# Side-chain swaps in a minibinder against a Eubacteriales acyl-CoA thioesterase

The target is an acyl-CoA thioesterase from Eubacteriales: MEVKTQKDSYTVMTELVLSSHVNGSGRLFGGQLMSWMDIAGAICAKRHANCEVVTASAHQLEFFNPALPNDIIIITAEIYNVGRTSMKVHVNVSVEEYGKDRNKTIKTCSAVFVYVAIDKDGIKHQVPKLRLEDGTVLGKSE

The starting minibinder is: SEEELEEAKQKYLMGLAFVIDLGELYEVQKELKKVKSMEELEKLAEEVIKRYGLSDEEVEEIRRIMRQ

Predicted starting complex, target first:
Amino acid sequence: MEVKTQKDSYTVMTELVLSSHVNGSGRLFGGQLMSWMDIAGAICAKRHANCEVVTASAHQLEFFNPALPNDIIIITAEIYNVGRTSMKVHVNVSVEEYGKDRNKTIKTCSAVFVYVAIDKDGIKHQVPKLRLEDGTVLGKSE
Amino acid sequence: SEEELEEAKQKYLMGLAFVIDLGELYEVQKELKKVKSMEELEKLAEEVIKRYGLSDEEVEEIRRIMRQ
Repeated sequence: MEVKTQKDSYTVMTELVLSSHVNGSGRLFGGQLMSWMDIAGAICAKRHANCEVVTASAHQLEFFNPALPNDIIIITAEIYNVGRTSMKVHVNVSVEEYGKDRNKTIKTCSAVFVYVAIDKDGIKHQVPKLRLEDGTVLGKSE
Repeated sequence: SEEELEEAKQKYLMGLAFVIDLGELYEVQKELKKVKSMEELEKLAEEVIKRYGLSDEEVEEIRRIMRQ
């Protein structure tokens, strides 16, 4: 039985908000951000499962601060729970303050994405268990 | 029920994310926190259409996404 840690799949994506990412009014399209978040979450899930994954759902969507064209977007994805074939991933979006200390970021958006592992035939596939930092092991064998 | 209302708010916010920008989303989210009934949610959605000049096509996109 394979067991993985959160570090094994932790994912950071960096994007630059471009004019091609804005809607007809010249503002960053929320759908573009959701796409980036889903991609980051899917990468995290694929790293844990080591197979194909599909997005099952998104939950707990919350917006904190705006993002503007030319902002640098930092998207983090961290797996926090697993079932037999499912993986729950926290996805957080921050903006680096332009012209400031790069260690200082402004929280922009967060959500939870649920992914399901599938095999080459599209059938749900069991994922590794998840060991947390406190030693707790999550996941189901069947 | 309260659970049904909060689920509807989340679905609306999710659908709206695909048609307006992040700043607009932040403002609508603040208004959504004050909504206490499905009737109030419907009224806010109509105000949002007028406020941001959403086309029939954009409104249908919100509805399509909410059905996911």

All structures and binding changes here are computational predictions, not experimental observations.

## Trial 1: Leu22 to Val

Following Leu22 to Val, the predicted complex is far more stable, making this the current lead. At the start of the binder's second helix, valine keeps leucine's packing against target Leu28, Leu33 and Phe63, gives up Ala67 and adds a backbone hydrogen bond to Leu28. The shorter side chain probably seats better in this hydrophobic patch.

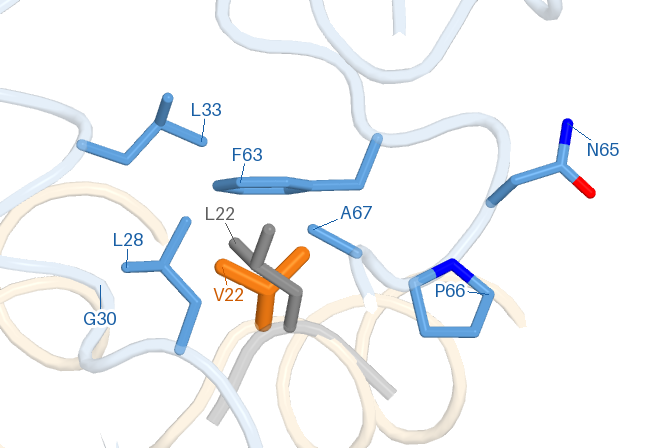
Leu22 to Val near target Leu28, Leu33 and Phe63, with the old side chain gray, the new one orange and target residues blue. Here and below, any dashes link polar atoms that lie close in one sampled model; the text follows the consensus of the predictions, so the two can differ.

## Trial 2: Ala17 to Val, Ile20 to Leu

Once both swaps are made, the binder is expected to grip more tightly, and it becomes the current lead. Val17, in the first helix, adds packing on target Gly30 to alanine's contacts with Gly31 and Met34. Leu20, in the following loop, keeps isoleucine's backbone bond to Gly30. Valine may cover the glycine surface better, though neither swap is tested alone.

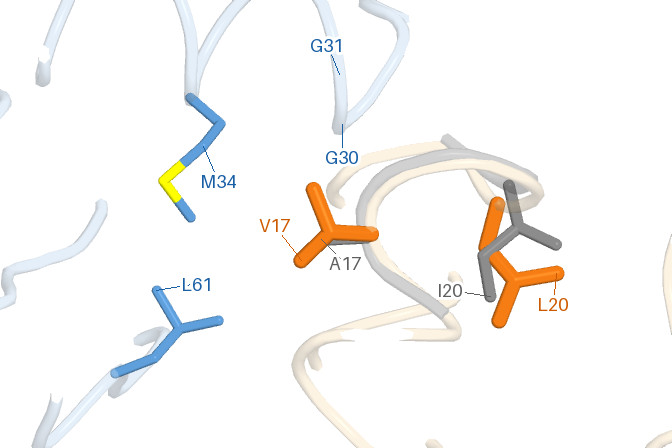
Ala17 to Val and Ile20 to Leu near target Gly30, Gly31 and Met34.

## Trial 3: Phe18 to Tyr, Leu20 to Phe, Lys33 to Tyr

With these swaps, the modelled interaction is undermined. Binder positions 18 and 20 keep their contacts with target Gly31 and Gly30, while Tyr33 hydrogen-bonds to target Glu62, which lysine only grazed. The contacts do not explain the decline.

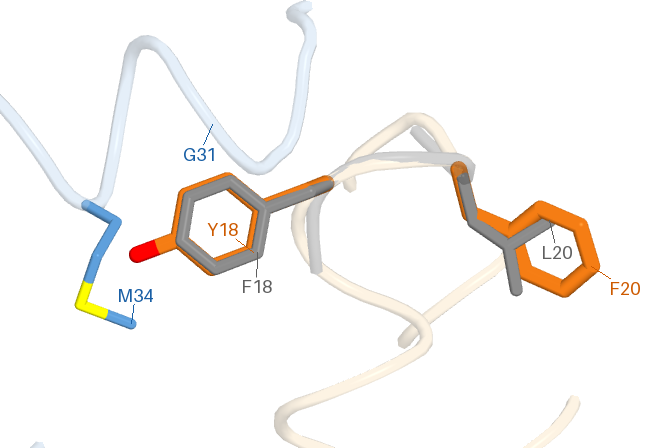
Phe18 to Tyr and Leu20 to Phe, with target Gly31 and Met34.

## Trial 4: Tyr26 to Ala

Tyr26 to Ala produces predicted binding about equal to the current lead's, and is not kept. Alanine still touches target Phe63 and Phe64 but no longer reaches Asn65 or Pro66. The ring appears dispensable, although other contacts shift too: binder Gln10 loses its bond to target Leu61, while binder Gln29 gains one.

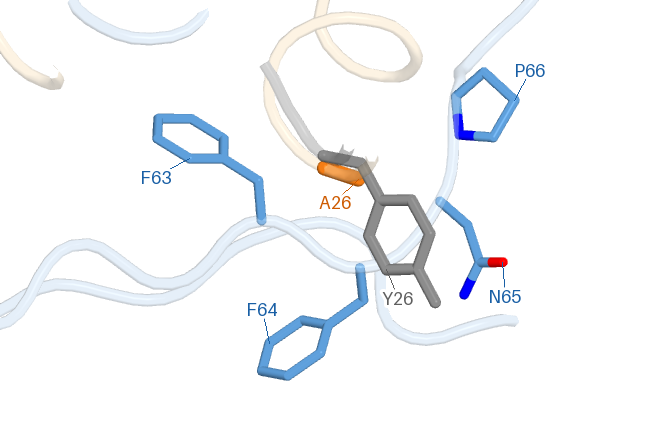
Tyr26 to Ala beside target Phe63, Phe64, Asn65 and Pro66.

## Trial 5: Leu25 to Tyr

With Leu25 to Tyr in place, the binder is predicted to bind far worse. Tyrosine keeps leucine's packing on target Phe63 and reaches Leu61, hydrogen-bonding to its backbone. However, binder Gln10 and Leu13 lose their hold on that residue, so the new bond seems to come at the first helix's expense.

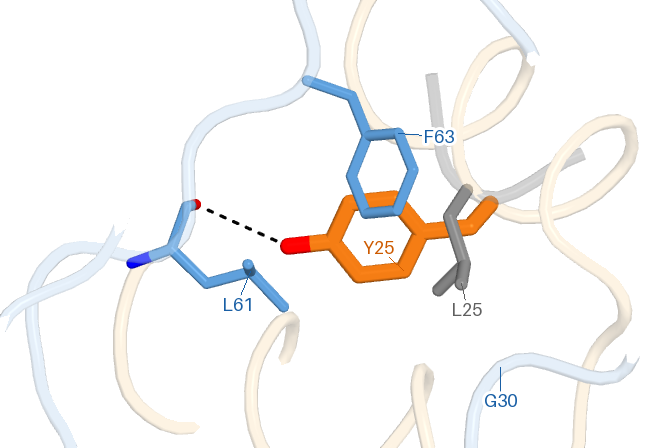
Leu25 to Tyr near target Leu61 and Phe63.

## Trial 6: Leu13 to Gln, Phe18 to Ile, Lys33 to Thr

If the binder takes these swaps, the complex is expected to form far less readily. Leu13 packed against target Leu61 and Phe63, which polar glutamine merely brushes. Ile18 and Thr33 make no lasting target contact, and binder Gln10 loses its bond to Leu61. Lost hydrophobic packing is a likely contributor.

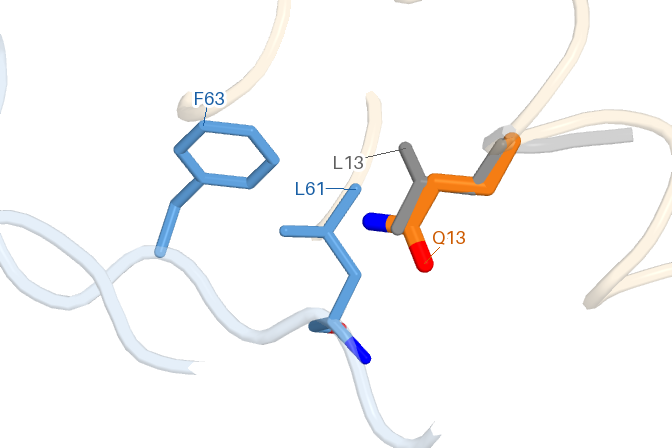
Leu13 to Gln beside target Leu61 and Phe63.

## Trial 7: Val17 to Ala, Val22 to Leu, Tyr26 to Phe

Following these swaps, the computed complex is less stable. Ala17 loses target Met34, and Phe26 retains only Phe64 of tyrosine's partners. Leu22 keeps the backbone bond to target Leu28, suggesting that valine's earlier advantage involves fit as well as that bond.

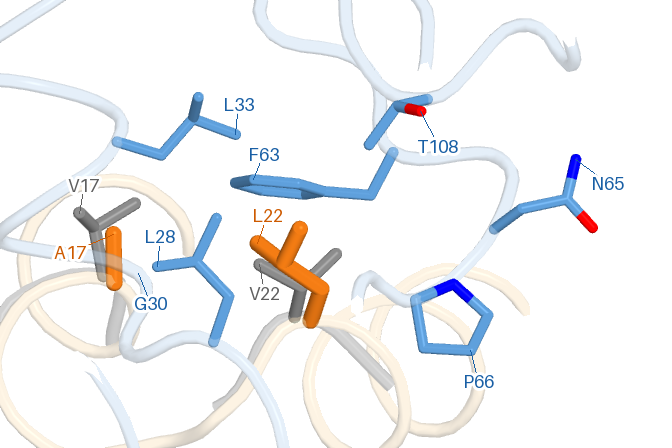
Val22 to Leu and Val17 to Ala near target Leu28, Gly30, Leu33 and Phe63.

## Trial 8: Val22 to Leu, Gln29 to Leu

Once this pair is in, the predicted grip is far looser. The binder cannot be placed reliably, so its new contacts are unknown. Gln29 hydrogen-bonded to the backbone of target Phe63, which a leucine side chain cannot do. That may compound the cost of replacing Val22.

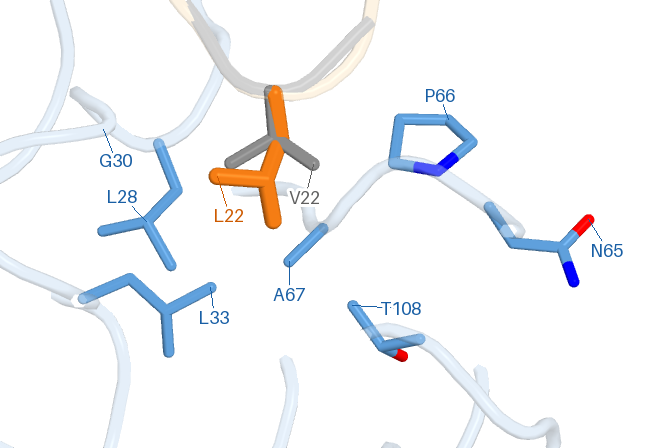
Val22 to Leu near target Leu28, Leu33 and Pro66.

## Trial 9: Val17 to Leu, Phe18 to Leu, Asp21 to Glu

These swaps severely undermine the modelled interaction. Leu17 reaches further, onto target Leu61 and Phe63, while Leu18 loses Gly31. Glu21 keeps the salt bridge to target Arg27 but drops aspartate's hydrogen bond to Asn23. The longer side chains may fit poorly, but no swap is isolated.

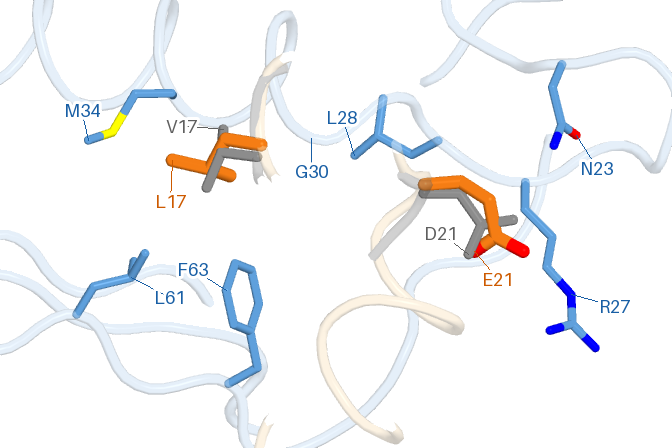
Val17 to Leu and Asp21 to Glu near target Asn23, Arg27, Leu61 and Phe63.

## Trial 10: Gln10 to Trp, Val17 to Leu, Gln29 to Leu

Compared with the current lead, this combination produces far looser predicted binding and no trustworthy pose. Binder Gln10 had hydrogen-bonded to the backbone of target Gln60 and Leu61, and Gln29 to that of Phe63. Replacing both amides plausibly unfastens this stretch, while Leu17 adds bulk where valine met target Gly30.

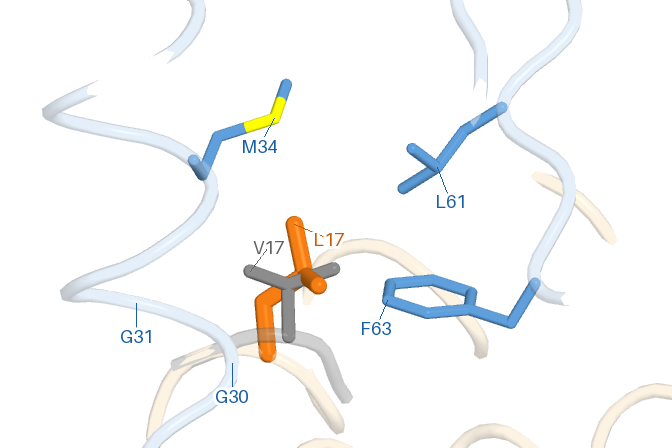
Val17 to Leu near target Gly30, Gly31 and Met34.

## Trial 11: Val22 to Phe

With Val22 to Phe in place, the binder is expected to bind far worse. The backbone bond to target Leu28 survives, but packing on that residue is lost as the ring extends toward Asn65, Pro66 and Thr108. Like leucine, phenylalanine seems too large to sit well here.

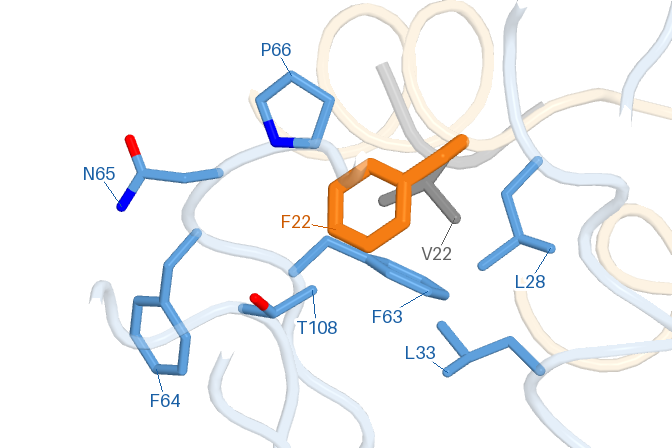
Val22 to Phe among target Leu28, Leu33, Phe63, Pro66 and Thr108.

## Trial 12: Tyr26 to Ala, Gln29 to Thr, Glu61 to Ala

With all three swaps, the complex is predicted to form more readily, and this becomes the current lead. Ala26 again touches target Phe63 and Phe64. Thr29 preserves glutamine's packing on Glu62 and Phe63 and its bond to the Phe63 backbone. Binder position 61 has no stable target contact either way. Smaller side chains may settle better against this loop, but Ala26 alone was neutral, and the source of the gain is unresolved.

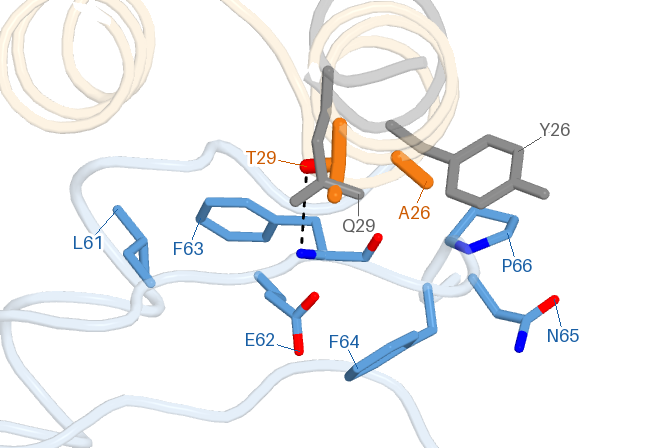
Tyr26 to Ala and Gln29 to Thr along target Glu62, Phe63 and Phe64.

## Trial 13: Glu39 to Gly, Arg64 to Glu

Following these swaps, the modelled complex is about equally stable, and the current lead stands. The positions lie in the binder's third and fourth helices, and neither engages the target before or after.

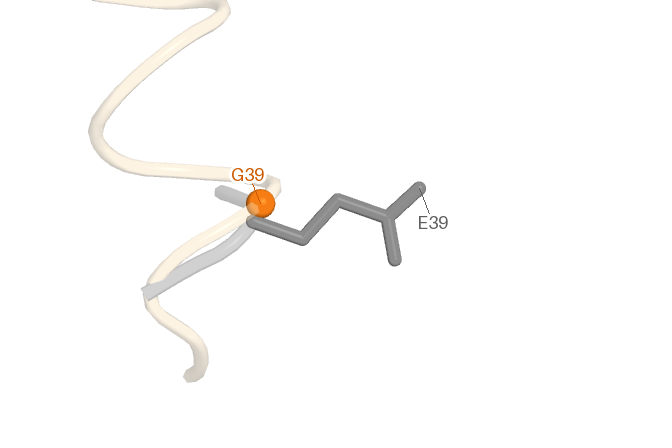
Glu39 to Gly, with no target residue close enough to draw.

## Trial 14: Phe18 to Tyr, Leu25 to Glu, Ala26 to Val

Once these swaps are made, the binder is expected to grip far more loosely. Tyr18 packs on target Gly31 and Val26 reaches Asn65, but binder Thr29 loses both its packing and its bond to Phe63. Glu25 puts a charge where leucine met the Phe63 ring, probably a poor match.

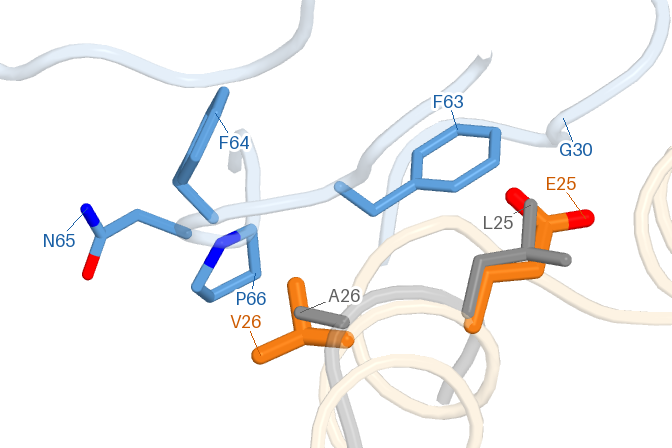
Ala26 to Val and Leu25 to Glu near target Phe63, Phe64 and Asn65.

## Trial 15: Val19 to Phe, Asp56 to Pro, Glu58 to Gln

These swaps leave the predicted interaction essentially undisturbed and are not kept. Phe19, like valine, only skims target Phe29, and binder positions 56 and 58 remain outside the interface.

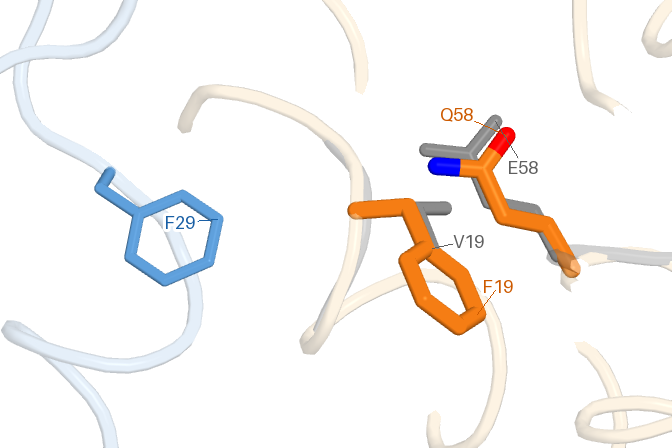
Val19 to Phe and Glu58 to Gln, with target Phe29.

## Trial 16: Leu13 to Phe, Leu25 to Gln, Ala26 to Val

Against the current lead, this set produces far looser computed binding, with no dependable pose. All three original residues packed on target Phe63. Enlarging two and making the other polar may spoil the fit around that ring.

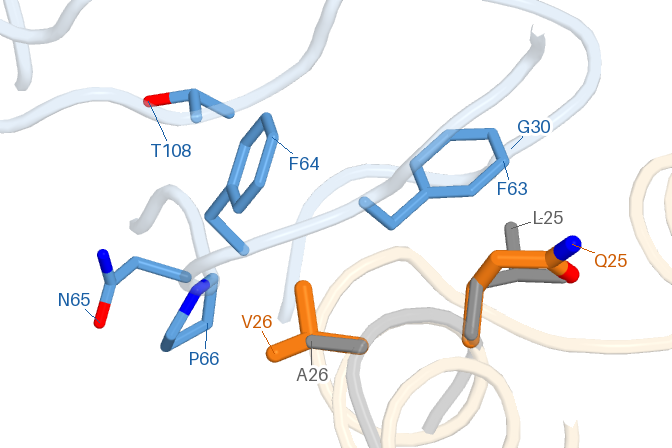
Ala26 to Val and Leu25 to Gln near target Phe63 and Phe64, with the variant laid onto the earlier design's pose.

## Trial 17: Glu24 to Ser, Lys33 to Trp

With this pair in place, the binder is predicted to bind about the same, so the current lead stays. Ser24 hydrogen-bonds to target Arg27, which glutamate hardly reached. Trp33 trades lysine's salt bridge with target Glu62 for a hydrogen bond and packs on Phe64. These edge positions seem tolerant.

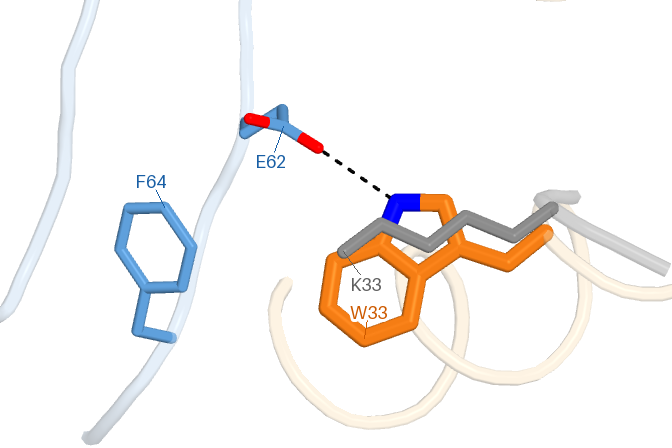
Lys33 to Trp beside target Glu62 and Phe64.

## Trial 18: Leu20 to Tyr, Leu25 to Phe

If the binder takes these swaps, the complex is expected to form far less readily. Tyr20 loses the backbone bond to target Gly30 and only grazes Arg27. Phe25 still meets target Phe63, but binder Asp21, Val22 and Ala26 each lose a contact, suggesting that the added bulk unseats this segment.

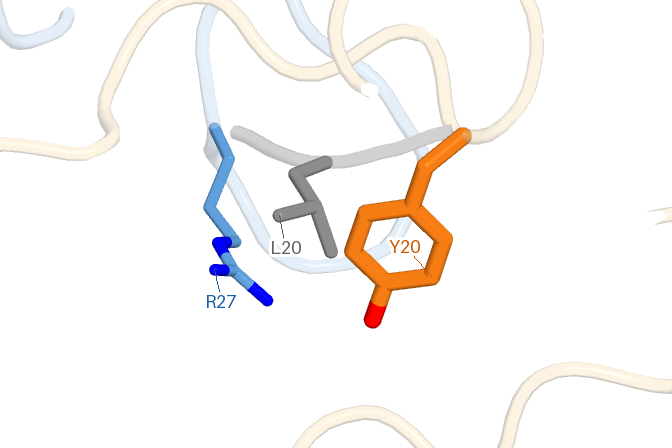
Leu20 to Tyr near target Arg27, with the old binder laid onto the new pose.

## The resulting design

The best design comes from trial 12 and carries Val17, Leu20, Val22, Ala26, Thr29 and Ala61. Its interface is confidently modelled, and its predicted binding is far better than at the start.

Its sequence is: SEEELEEAKQKYLMGLVFVLDVGELAEVTKELKKVKSMEELEKLAEEVIKRYGLSDEEVEAIRRIMRQ

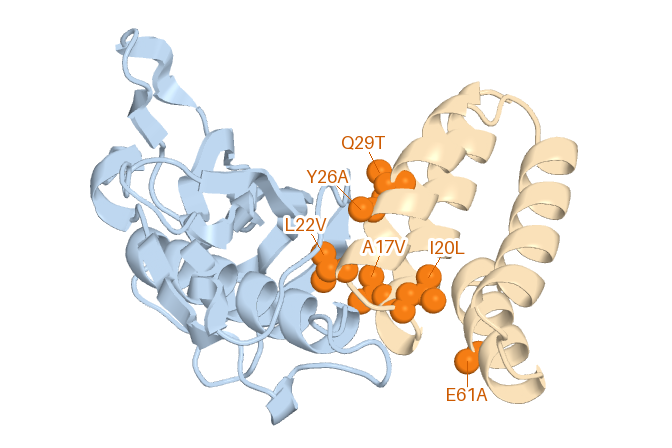
The final complex, target pale blue and binder pale orange, with side chains that differ from the start as orange spheres.

## What this target wants from a binder

The predictions favor modestly sized hydrophobic side chains around target Phe63. The clearest preference is valine at binder position 22, against target Leu28 and Leu33. Binder Leu13 and Met14 cover target Leu61, Val17 covers Gly30 and Met34, and Leu25 rests on Phe63. Alanine suffices at position 26.

They also favor polar anchors: binder Gln10 and Thr29 bonding to the target backbone at Gln60, Leu61 and Phe63, and Asp21 pairing with target Arg27. Binder residues 17, 20 and 22 add main-chain bonds to target Gly31, Gly30 and Leu28.

The predictions argue against larger residues at binder position 22 and tyrosine at 25. From combined swaps, and so less certainly, they disfavor other replacements for Leu25 or Leu13, leucine at 17 or 29, and aromatics at 20. Reaching more target residues does not by itself improve predicted binding.